# Reading the interface between a minibinder and a four-helix bundle

The target is a four-helix bundle protein from a Myxococcales bacterium: MLKIYSDMLDWLEQLADIIERISRHDPDLARQLRRASRSVILNTAEGMDARGRNKPAKYTLALGEMRESWAALEVSVRLRYIAPLDAAFEDRSQKIIGTLYRLAHSHSR

The starting design is a 67-residue minibinder: MEEEVEYTAEDYEALRKVLREAGIKEEAYERIIKTLRRLFYDAPPEEAKRGLEGLLENGKFAGLKEQ

The two are predicted to dock like this:
């Protein structure tokens, strides 16, 4: 319970650190990752307040932005801008993707 | 080139008010706000505030709330 939410703040701090490390090698990729990750947060928030068909649509947008964020991270690891992601960060990231997927697809059933 | 958007004292107070209303421990405010600023440093304060509200509505900082 409490550890899950502390882990989320740790995850956000790790994400901010990673973006800054990427920016030292590829500022454009870092900017793309920062904007995509902010869009996940903003679209998720809009989905929570949305009604009807707009609700799953906002979660679908958030999911797409999360997948783009993950792709940028994978590229950064392969190009050696950053070290391989630690297991806790990767696990938390995959749980976020799974949650967004379920939210985006549960409305019509 | 990205440039930091400067937040006023009122903008920071608005973020603190959101945290207070969500029952977040005051000892965690600086950490949360600093992290938010790093992710939103080139974005308007209303975007950062909305993002923070979304995070709190998902219970993402519940472990930092008052006991």
């Amino acid at each position: 319970m409490l550890k899950i939410y502390s882990d989320m703040l740790d995850w956000l701090e790790q994400l901010a650190d990673i973006i800054e490390r990427i920016s030292r090698h590829d500022p454009d990729l870092a900017r793309q990752l920062r904007r995509a990750s902010r869009s996940v947060i903003l679209n998720t928030a809009e989905g929570m307040d949305a009604r009807g068909r707009n609700k799953p649509a906002k979660y679908t947008l958030a999911l797409g932005e999360m997948r783009e964020s993950w792709a940028a991270l994978e590229v950064s690891v392969r190009l050696r801008y950053i070290a391989p992601l630690d297991a806790a960060f990767e696990d938390r990231s995959q749980k976020i993707i799974g949650t967004l997927y379920r939210l985006a697809h549960s409305h019509s059933r | 080139m990205e440039e930091e958007v400067e937040y006023t004292a009122e903008d920071y107070e608005a973020l603190r008010k959101v945290l207070r209303e969500a029952g977040i421990k005051e000892e965690a405010y600086e950490r949360i706000i600093k992290t938010l600023r790093r992710l939103f440093y080139d974005a308007p304060p209303e975007e950062a505030k909305r993002g923070l509200e979304g995070l709190l509505e998902n219970g993402k900082f519940a472990g930092l709330k008052e006991q």

The site on the target centers on a hydrophobic strip that includes Met8, Leu9, Leu12, Ala16, Ile41, Leu42 and Met48. Acidic Asp10, Glu13, Asp17 and Glu20 line one edge, while Arg34, Arg38 and Asp49 lie along a neighboring helix. All structures and binding effects described here come from computation rather than measurement.

Each mutant is made from the template, meaning the best design so far.

## The rim and the hydrophobic strip

The first mutant changes binder Glu47 to Asp and Glu57 to Arg. Glu47 touches target Leu42, while Glu57 lies against target Met48, near the like charge of Asp49. For predicted binding, the pair is highly beneficial, and this mutant becomes the template. Both packing contacts survive, and Arg57 forms a salt bridge with target Asp49, while binder Arg50 switches from that residue to target Glu46. Turning repulsion into attraction is the likely gain, though neither substitution is tested alone.

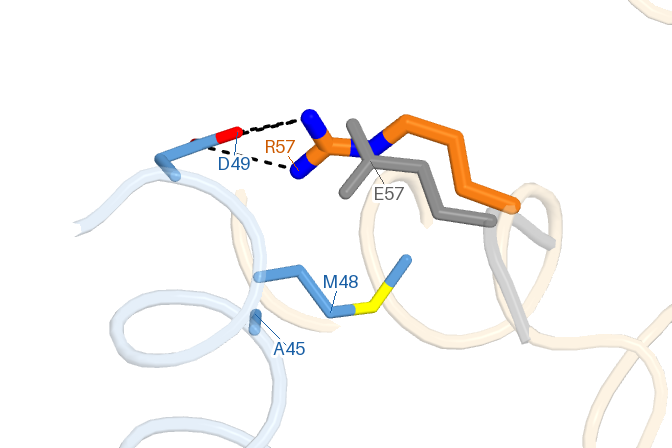
Binder Glu57 to Arg near target Ala45, Met48 and Asp49, with the old side chain gray, the new one orange and target residues blue. Dashes in these pictures mark polar contacts in a single prediction; the text counts only contacts that most of the models share.

Next come binder Leu39 to Tyr and Lys65 to Val. Leu39 nestles against target Leu12, Leu15 and Ala16; Lys65 has no lasting contact. As modeled, the pair appears to impair binding. Tyr39 keeps those contacts and adds hydrogen bonds to the target backbone, but binder Ala43 loses target Arg38. The larger, more polar ring may fit less comfortably, although the contacts do not clearly explain the decline.

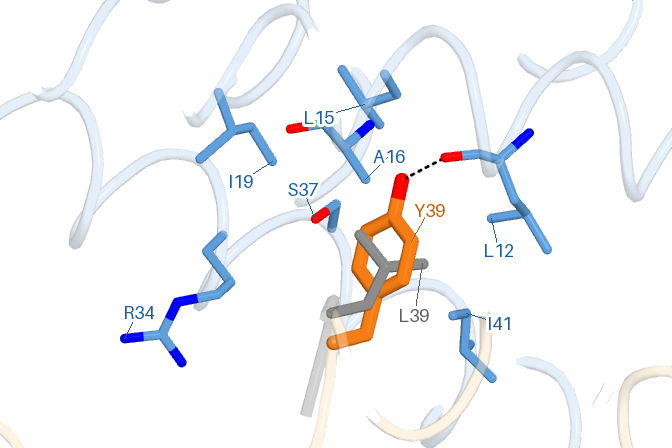
Binder Leu39 to Tyr among target Leu12, Leu15, Ala16 and Ser37.

Binder Lys25 sits in a loop without a regular target partner. Once Lys25 to Arg is introduced, the design is predicted to bind more tightly, and it becomes the template. Arg25 just grazes target Ile4. Its longer reach may help, but so light a contact is a thin explanation.

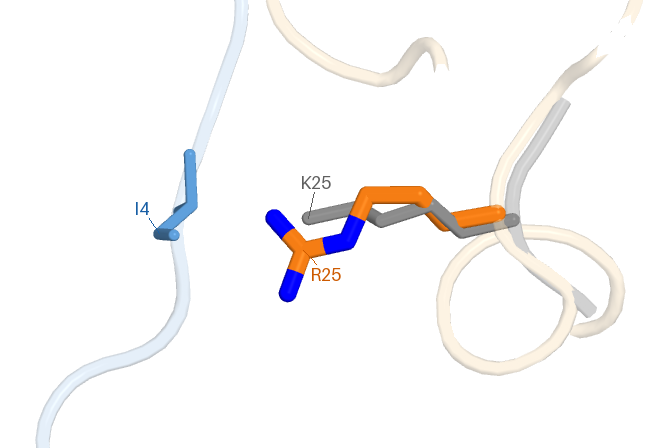
Binder Lys25 to Arg beside target Ile4.

## The charged edges and their neighbors

Binder Asp42 to Leu is paired with Lys60 to Leu. Asp42 forms a salt bridge with target Arg38, and Lys60 touches target Met8 and makes a backbone hydrogen bond with Ser6. Next to the template, this mutant is expected to bind far worse. Leu60 still meets Met8, but Leu42 only brushes target Arg38, which also loses its backbone hydrogen bond with binder Leu39. Leaving that arginine without its acidic partner is a plausible cost.

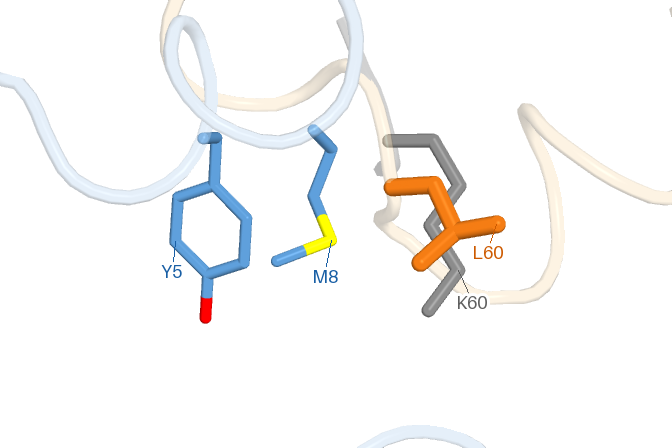
Binder Lys60 to Leu near target Tyr5 and Met8.

Another mutant combines binder Arg38 to Leu with Asp47 to Glu. Binder Arg38 rests on target Ala16 and pairs with Asp17 and Glu20, while Asp47 touches target Leu42. The prediction places this mutant far below the template, and no reliable bound arrangement emerges. Since the starting design accommodates Glu47, the loss of the arginine's salt bridges is the likelier cause.

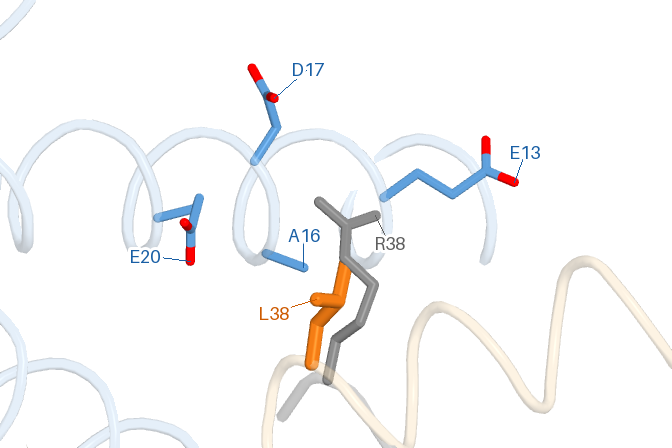
Binder Arg38 to Leu near target Glu13, Ala16, Asp17 and Glu20.

Binder Ala9 to Pro comes with Gly51 to Ala. Ala9 has no settled target contact, and Gly51 lightly touches target Ile41 and Leu42. When the pair is modeled, the stability of the complex is essentially unaffected, so the template stays. Ala51 settles against target Ile41, but binder Phe40 loses that same partner. Gains and losses like these may cancel.

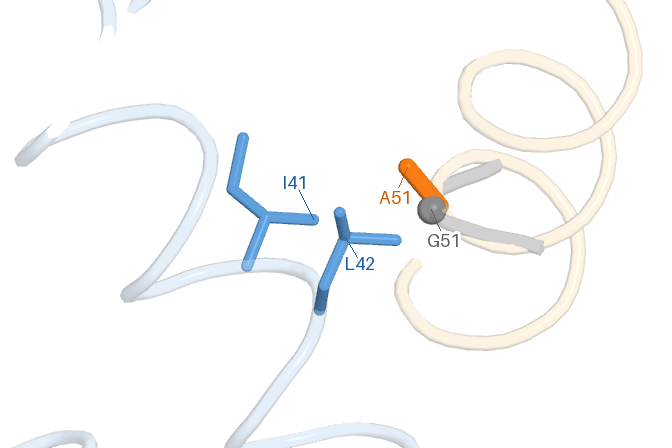
Binder Gly51 to Ala beside target Ile41 and Leu42.

The next substitutions are binder Arg31 to Phe and Asp42 to Lys. Binder Arg31 lies across target Leu9 and Glu13 and forms salt bridges with Asp10 and Glu13; Asp42 pairs with target Arg38. For computed binding, the combination is severely detrimental. The binder cannot be placed with confidence. Phenylalanine cannot form salt bridges and Lys42 would face a like charge, so either could be responsible.

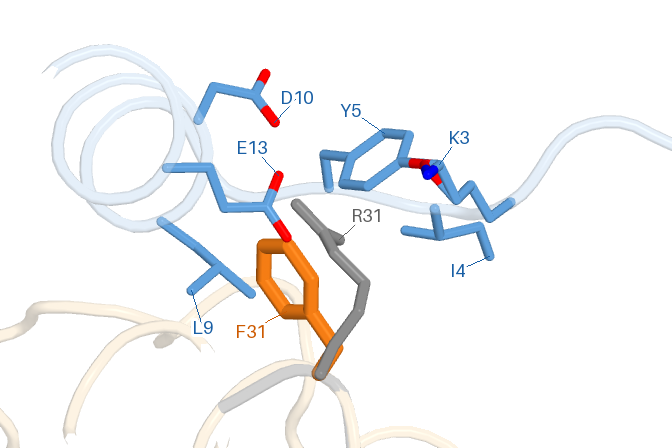
Binder Arg31 to Phe, overlaid on the template's pose, near target Leu9, Asp10 and Glu13.

Binder Arg38 to Leu returns, now with Lys60 to Val. The arginine bridges to target Asp17 and Glu20, and the lysine meets target Ser6 and Met8. In the model, these substitutions appear to impair binding greatly. Leu38 touches target Ala16 and Glu20, and Val60 keeps Met8, but the salt bridges and the Ser6 hydrogen bond disappear. Packing alone seems a poor replacement for these polar interactions.

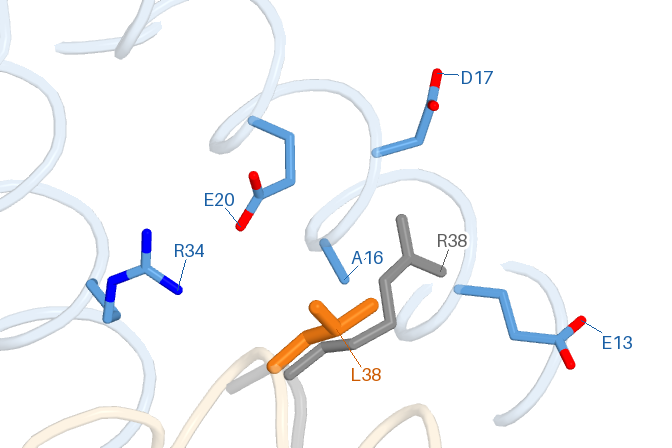
Binder Arg38 to Leu near target Ala16, Asp17, Glu20 and Arg34.

Binder Arg31 to Lys is combined with Gly54 to His. The arginine pairs with target Asp10 and Glu13, while the glycine skims target Ala45 and Met48. Once both are introduced, the design becomes a much weaker binder in the prediction, with no dependable placement. Lysine keeps the charge but may miss arginine's hydrogen-bonding geometry, and histidine may not fit where glycine does.

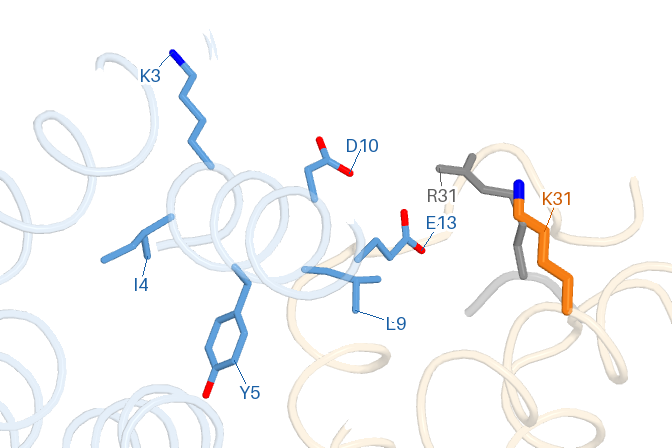
Binder Arg31 to Lys near target Leu9, Asp10 and Glu13.

## The central packing surface and the adjoining loop

Binder Leu55, which rests against target Ile41, changes to Met. Compared with the template, the mutant is predicted to bind far worse. Its position on the target is uncertain, leaving no new contacts to interpret. Both side chains are hydrophobic, so leucine's shorter, branched shape probably matters here.

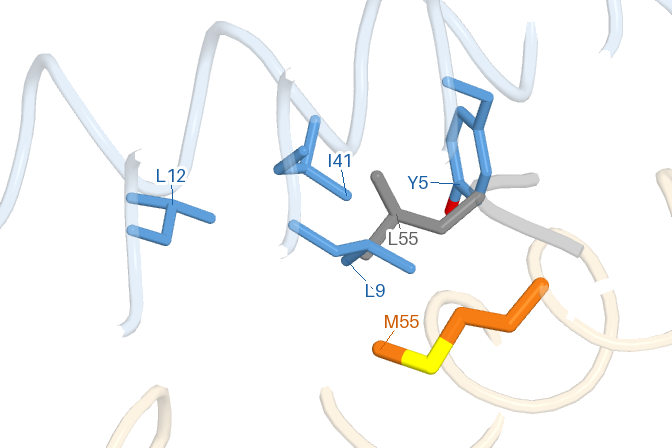
Binder Leu55 to Met among target Tyr5, Leu9, Leu12 and Ile41.

Binder Asp42 to Gln accompanies Phe61 to His. Asp42 pairs with target Arg38, and Phe61 covers target Met8, Leu9 and Leu12. The calculation puts this mutant far below the template. The binder shifts, His61 meets target Met48 instead, and Gln42 only grazes target Arg31 and Arg38. Losing the salt bridge and losing the hydrophobic cover could both contribute.

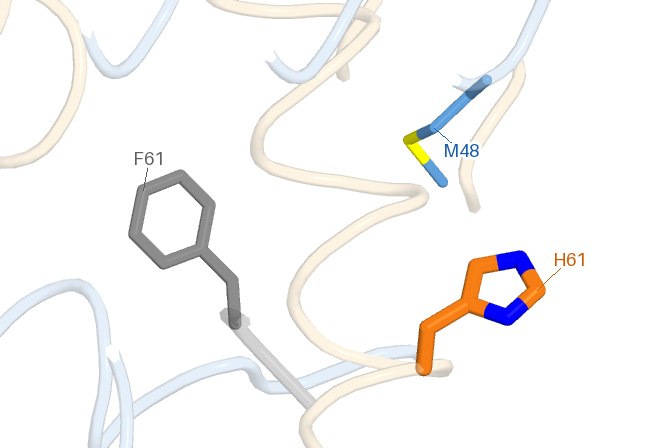
Binder Phe61 to His near target Met48, with the template overlaid on the new pose.

The following mutant carries binder Arg38 to Gln and Lys60 to Arg. The old residues engage target Ala16, Asp17 and Glu20 at one end of the site and Ser6 and Met8 at the other. When it is modeled, the complex is strongly destabilized. Gln38 retains only Ala16, Arg60 moves to target Tyr5 and Leu9, and binder Phe61 loses target Leu12. A neutral amide probably cannot replace the positive charge, though Arg60 may share the blame.

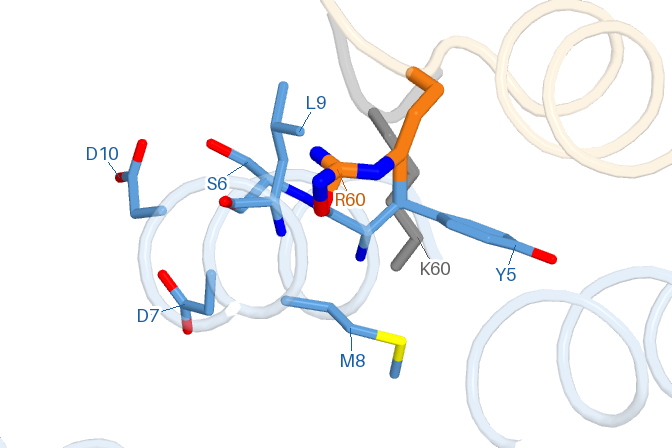
Binder Lys60 to Arg near target Tyr5, Ser6, Met8 and Leu9, with the template overlaid on the new pose.

In the binder's central loop, Phe40 to Met joins Asp42 to Asn. Phe40 contacts target Arg38, Ile41 and Leu42, and Asp42 pairs with that same arginine. The predicted effect on binding is very detrimental. The binder sits differently, Met40 misses Ile41, and Asn42 holds no steady contact. Asparagine is close to aspartate in size, which hints that charge matters, but the missing aromatic ring confounds the comparison.

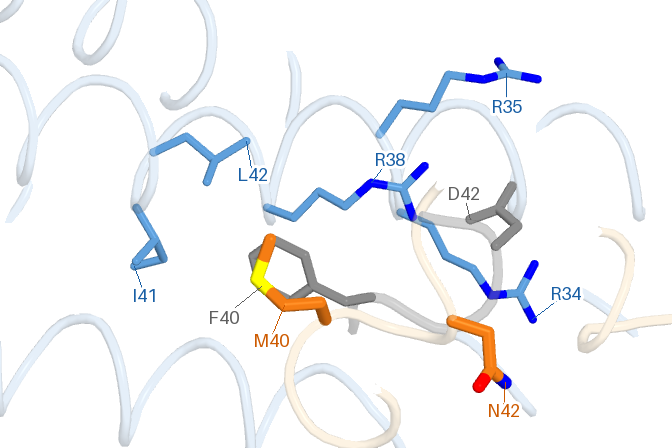
Binder Phe40 to Met and Asp42 to Asn near target Arg38, Ile41 and Leu42.

Binder Phe61 to Arg is modeled alone, replacing the ring that covers target Met8, Leu9 and Leu12. It appears to impair predicted binding severely. The binder shifts, Arg61 brushes target Arg102 and Leu103, and binder Lys60 loses target Met8. Like histidine, arginine leaves the patch, suggesting that this surface needs a nonpolar partner.

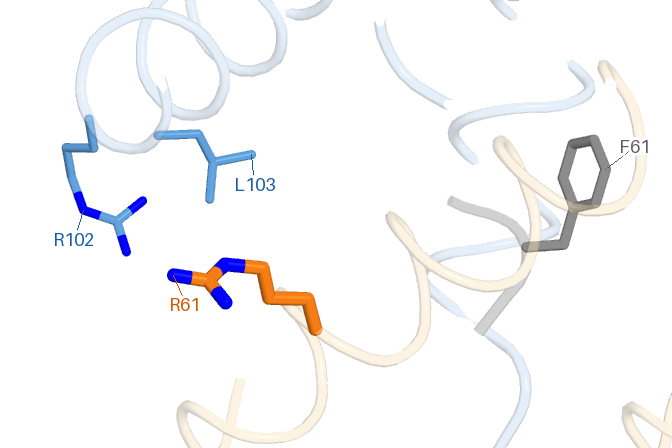
Binder Phe61 to Arg near target Arg102 and Leu103, with the template overlaid on the new pose.

## In and around the contact face

Binder Tyr29 to Val is paired with Asn58 to Gln. Tyr29 has no persistent target contact, and Asn58 touches target Met48. With both introduced, the design becomes a tighter binder by prediction and takes over as the template. Val29 remains without a partner, Gln58 keeps Met48, and binder Leu64 gains target Ser6 and Leu9. A small repacking of the binder may be responsible, but neither substitution can be credited alone.

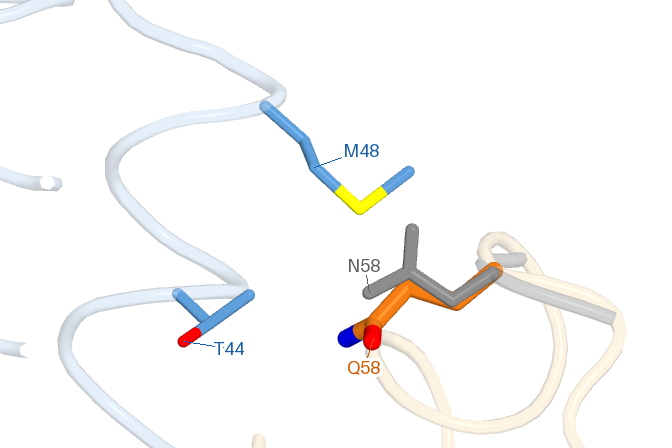
Binder Asn58 to Gln beside target Thr44 and Met48.

Binder Ala48 to Leu alters a third-helix position with no steady target contact. Next to the template, the mutant is expected to bind far worse. Leu48 finds no target partner either, but binder Leu39 trades its backbone hydrogen bond from target Arg38 to Arg34, and binder Arg31 stops packing against target Glu13. The extra bulk may distort the binder from within.

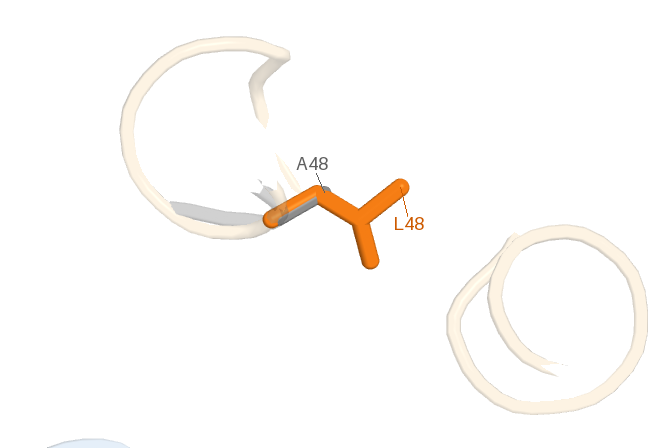
Binder Ala48 to Leu, with no target residue close enough to draw.

Binder Glu3 to Lys reverses a charge near the amino terminus, at a position without a stable target partner. The prediction places it about level with the template, which is retained. Lys3 is likewise unengaged, which probably explains the indifference.

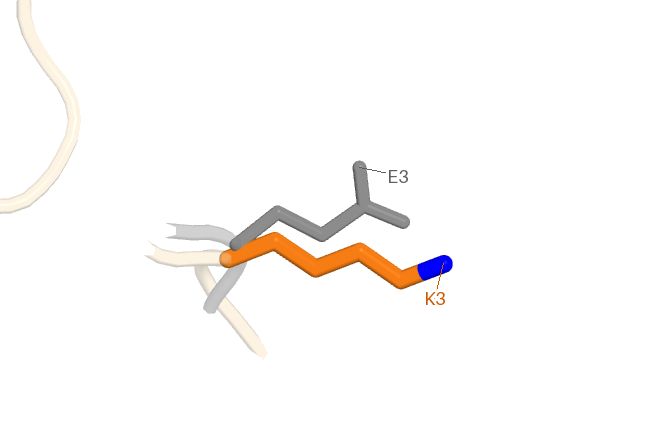
Binder Glu3 to Lys, with no target residue close enough to draw.

Binder Ala14 to Glu and Glu66 to Lys change residues that also lack lasting target contacts. When they are modeled, the complex is about as stable as before, and neither is carried forward. The new side chains do not engage the target, so their charges presumably matter little.

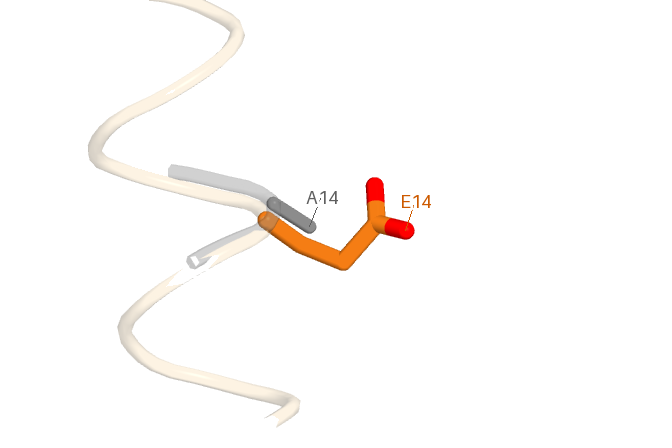
Binder Ala14 to Glu, with no target residue in view.

Binder Arg31 to Phe now appears alone, replacing the side chain that spans target Leu9, Asp10 and Glu13. For predicted binding, it is strongly detrimental, and no trustworthy bound arrangement emerges. This substitution is therefore damaging even with binder Asp42 intact, probably because a nonpolar ring cannot satisfy the target's acidic side chains.

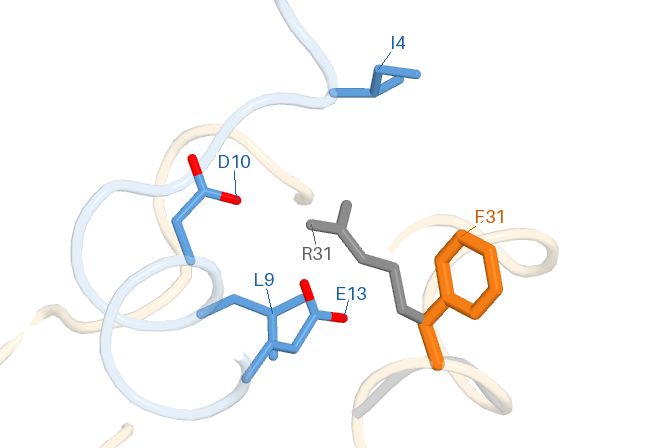
Binder Arg31 to Phe, overlaid on the template's pose, near target Ile4, Leu9, Asp10 and Glu13.

## The whole interface

The best design carries Lys25 to Arg, Tyr29 to Val, Glu47 to Asp, Glu57 to Arg and Asn58 to Gln. Its interface is modeled with confidence, and it is predicted to bind far better than the starting design.

Its sequence is: MEEEVEYTAEDYEALRKVLREAGIREEAVERIIKTLRRLFYDAPPEDAKRGLEGLLRQGKFAGLKEQ

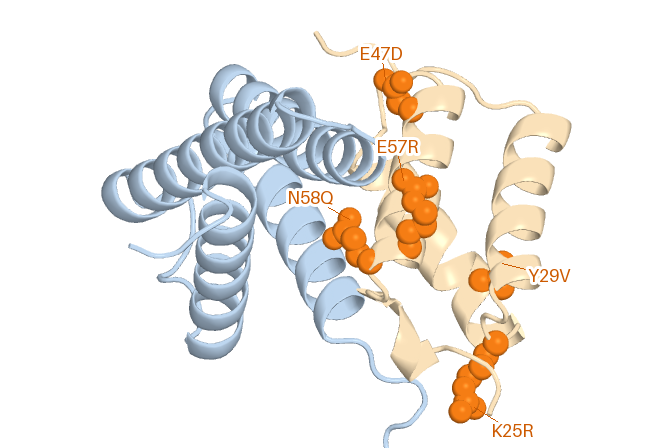
The final complex, with the target pale blue, the binder pale orange and the side chains that differ from the start as orange spheres.

The predictions favor a binder with a closely fitted hydrophobic center. Binder Phe61 covers target Met8, Leu9 and Leu12, binder Leu55 meets target Ile41, and binder Leu39 sits against target Leu12, Leu15 and Ala16. Shape seems to count along with hydrophobicity, since even methionine fails to replace Leu55.

Around that center, they favor complementary charges: binder Arg31 facing target Asp10 and Glu13, binder Arg38 facing target Asp17 and Glu20, binder Asp42 facing target Arg38, and binder Arg57 facing target Asp49. Of these, only position 31 is tested alone, so the others rest on paired substitutions. At the rim, arginine is also preferred to lysine at binder position 25, near target Ile4.

The predictions argue against neutralizing or reversing those paired charges, putting polar side chains at binder position 61, and adding bulk at binder Ala48, which appears to influence the interface without touching the target.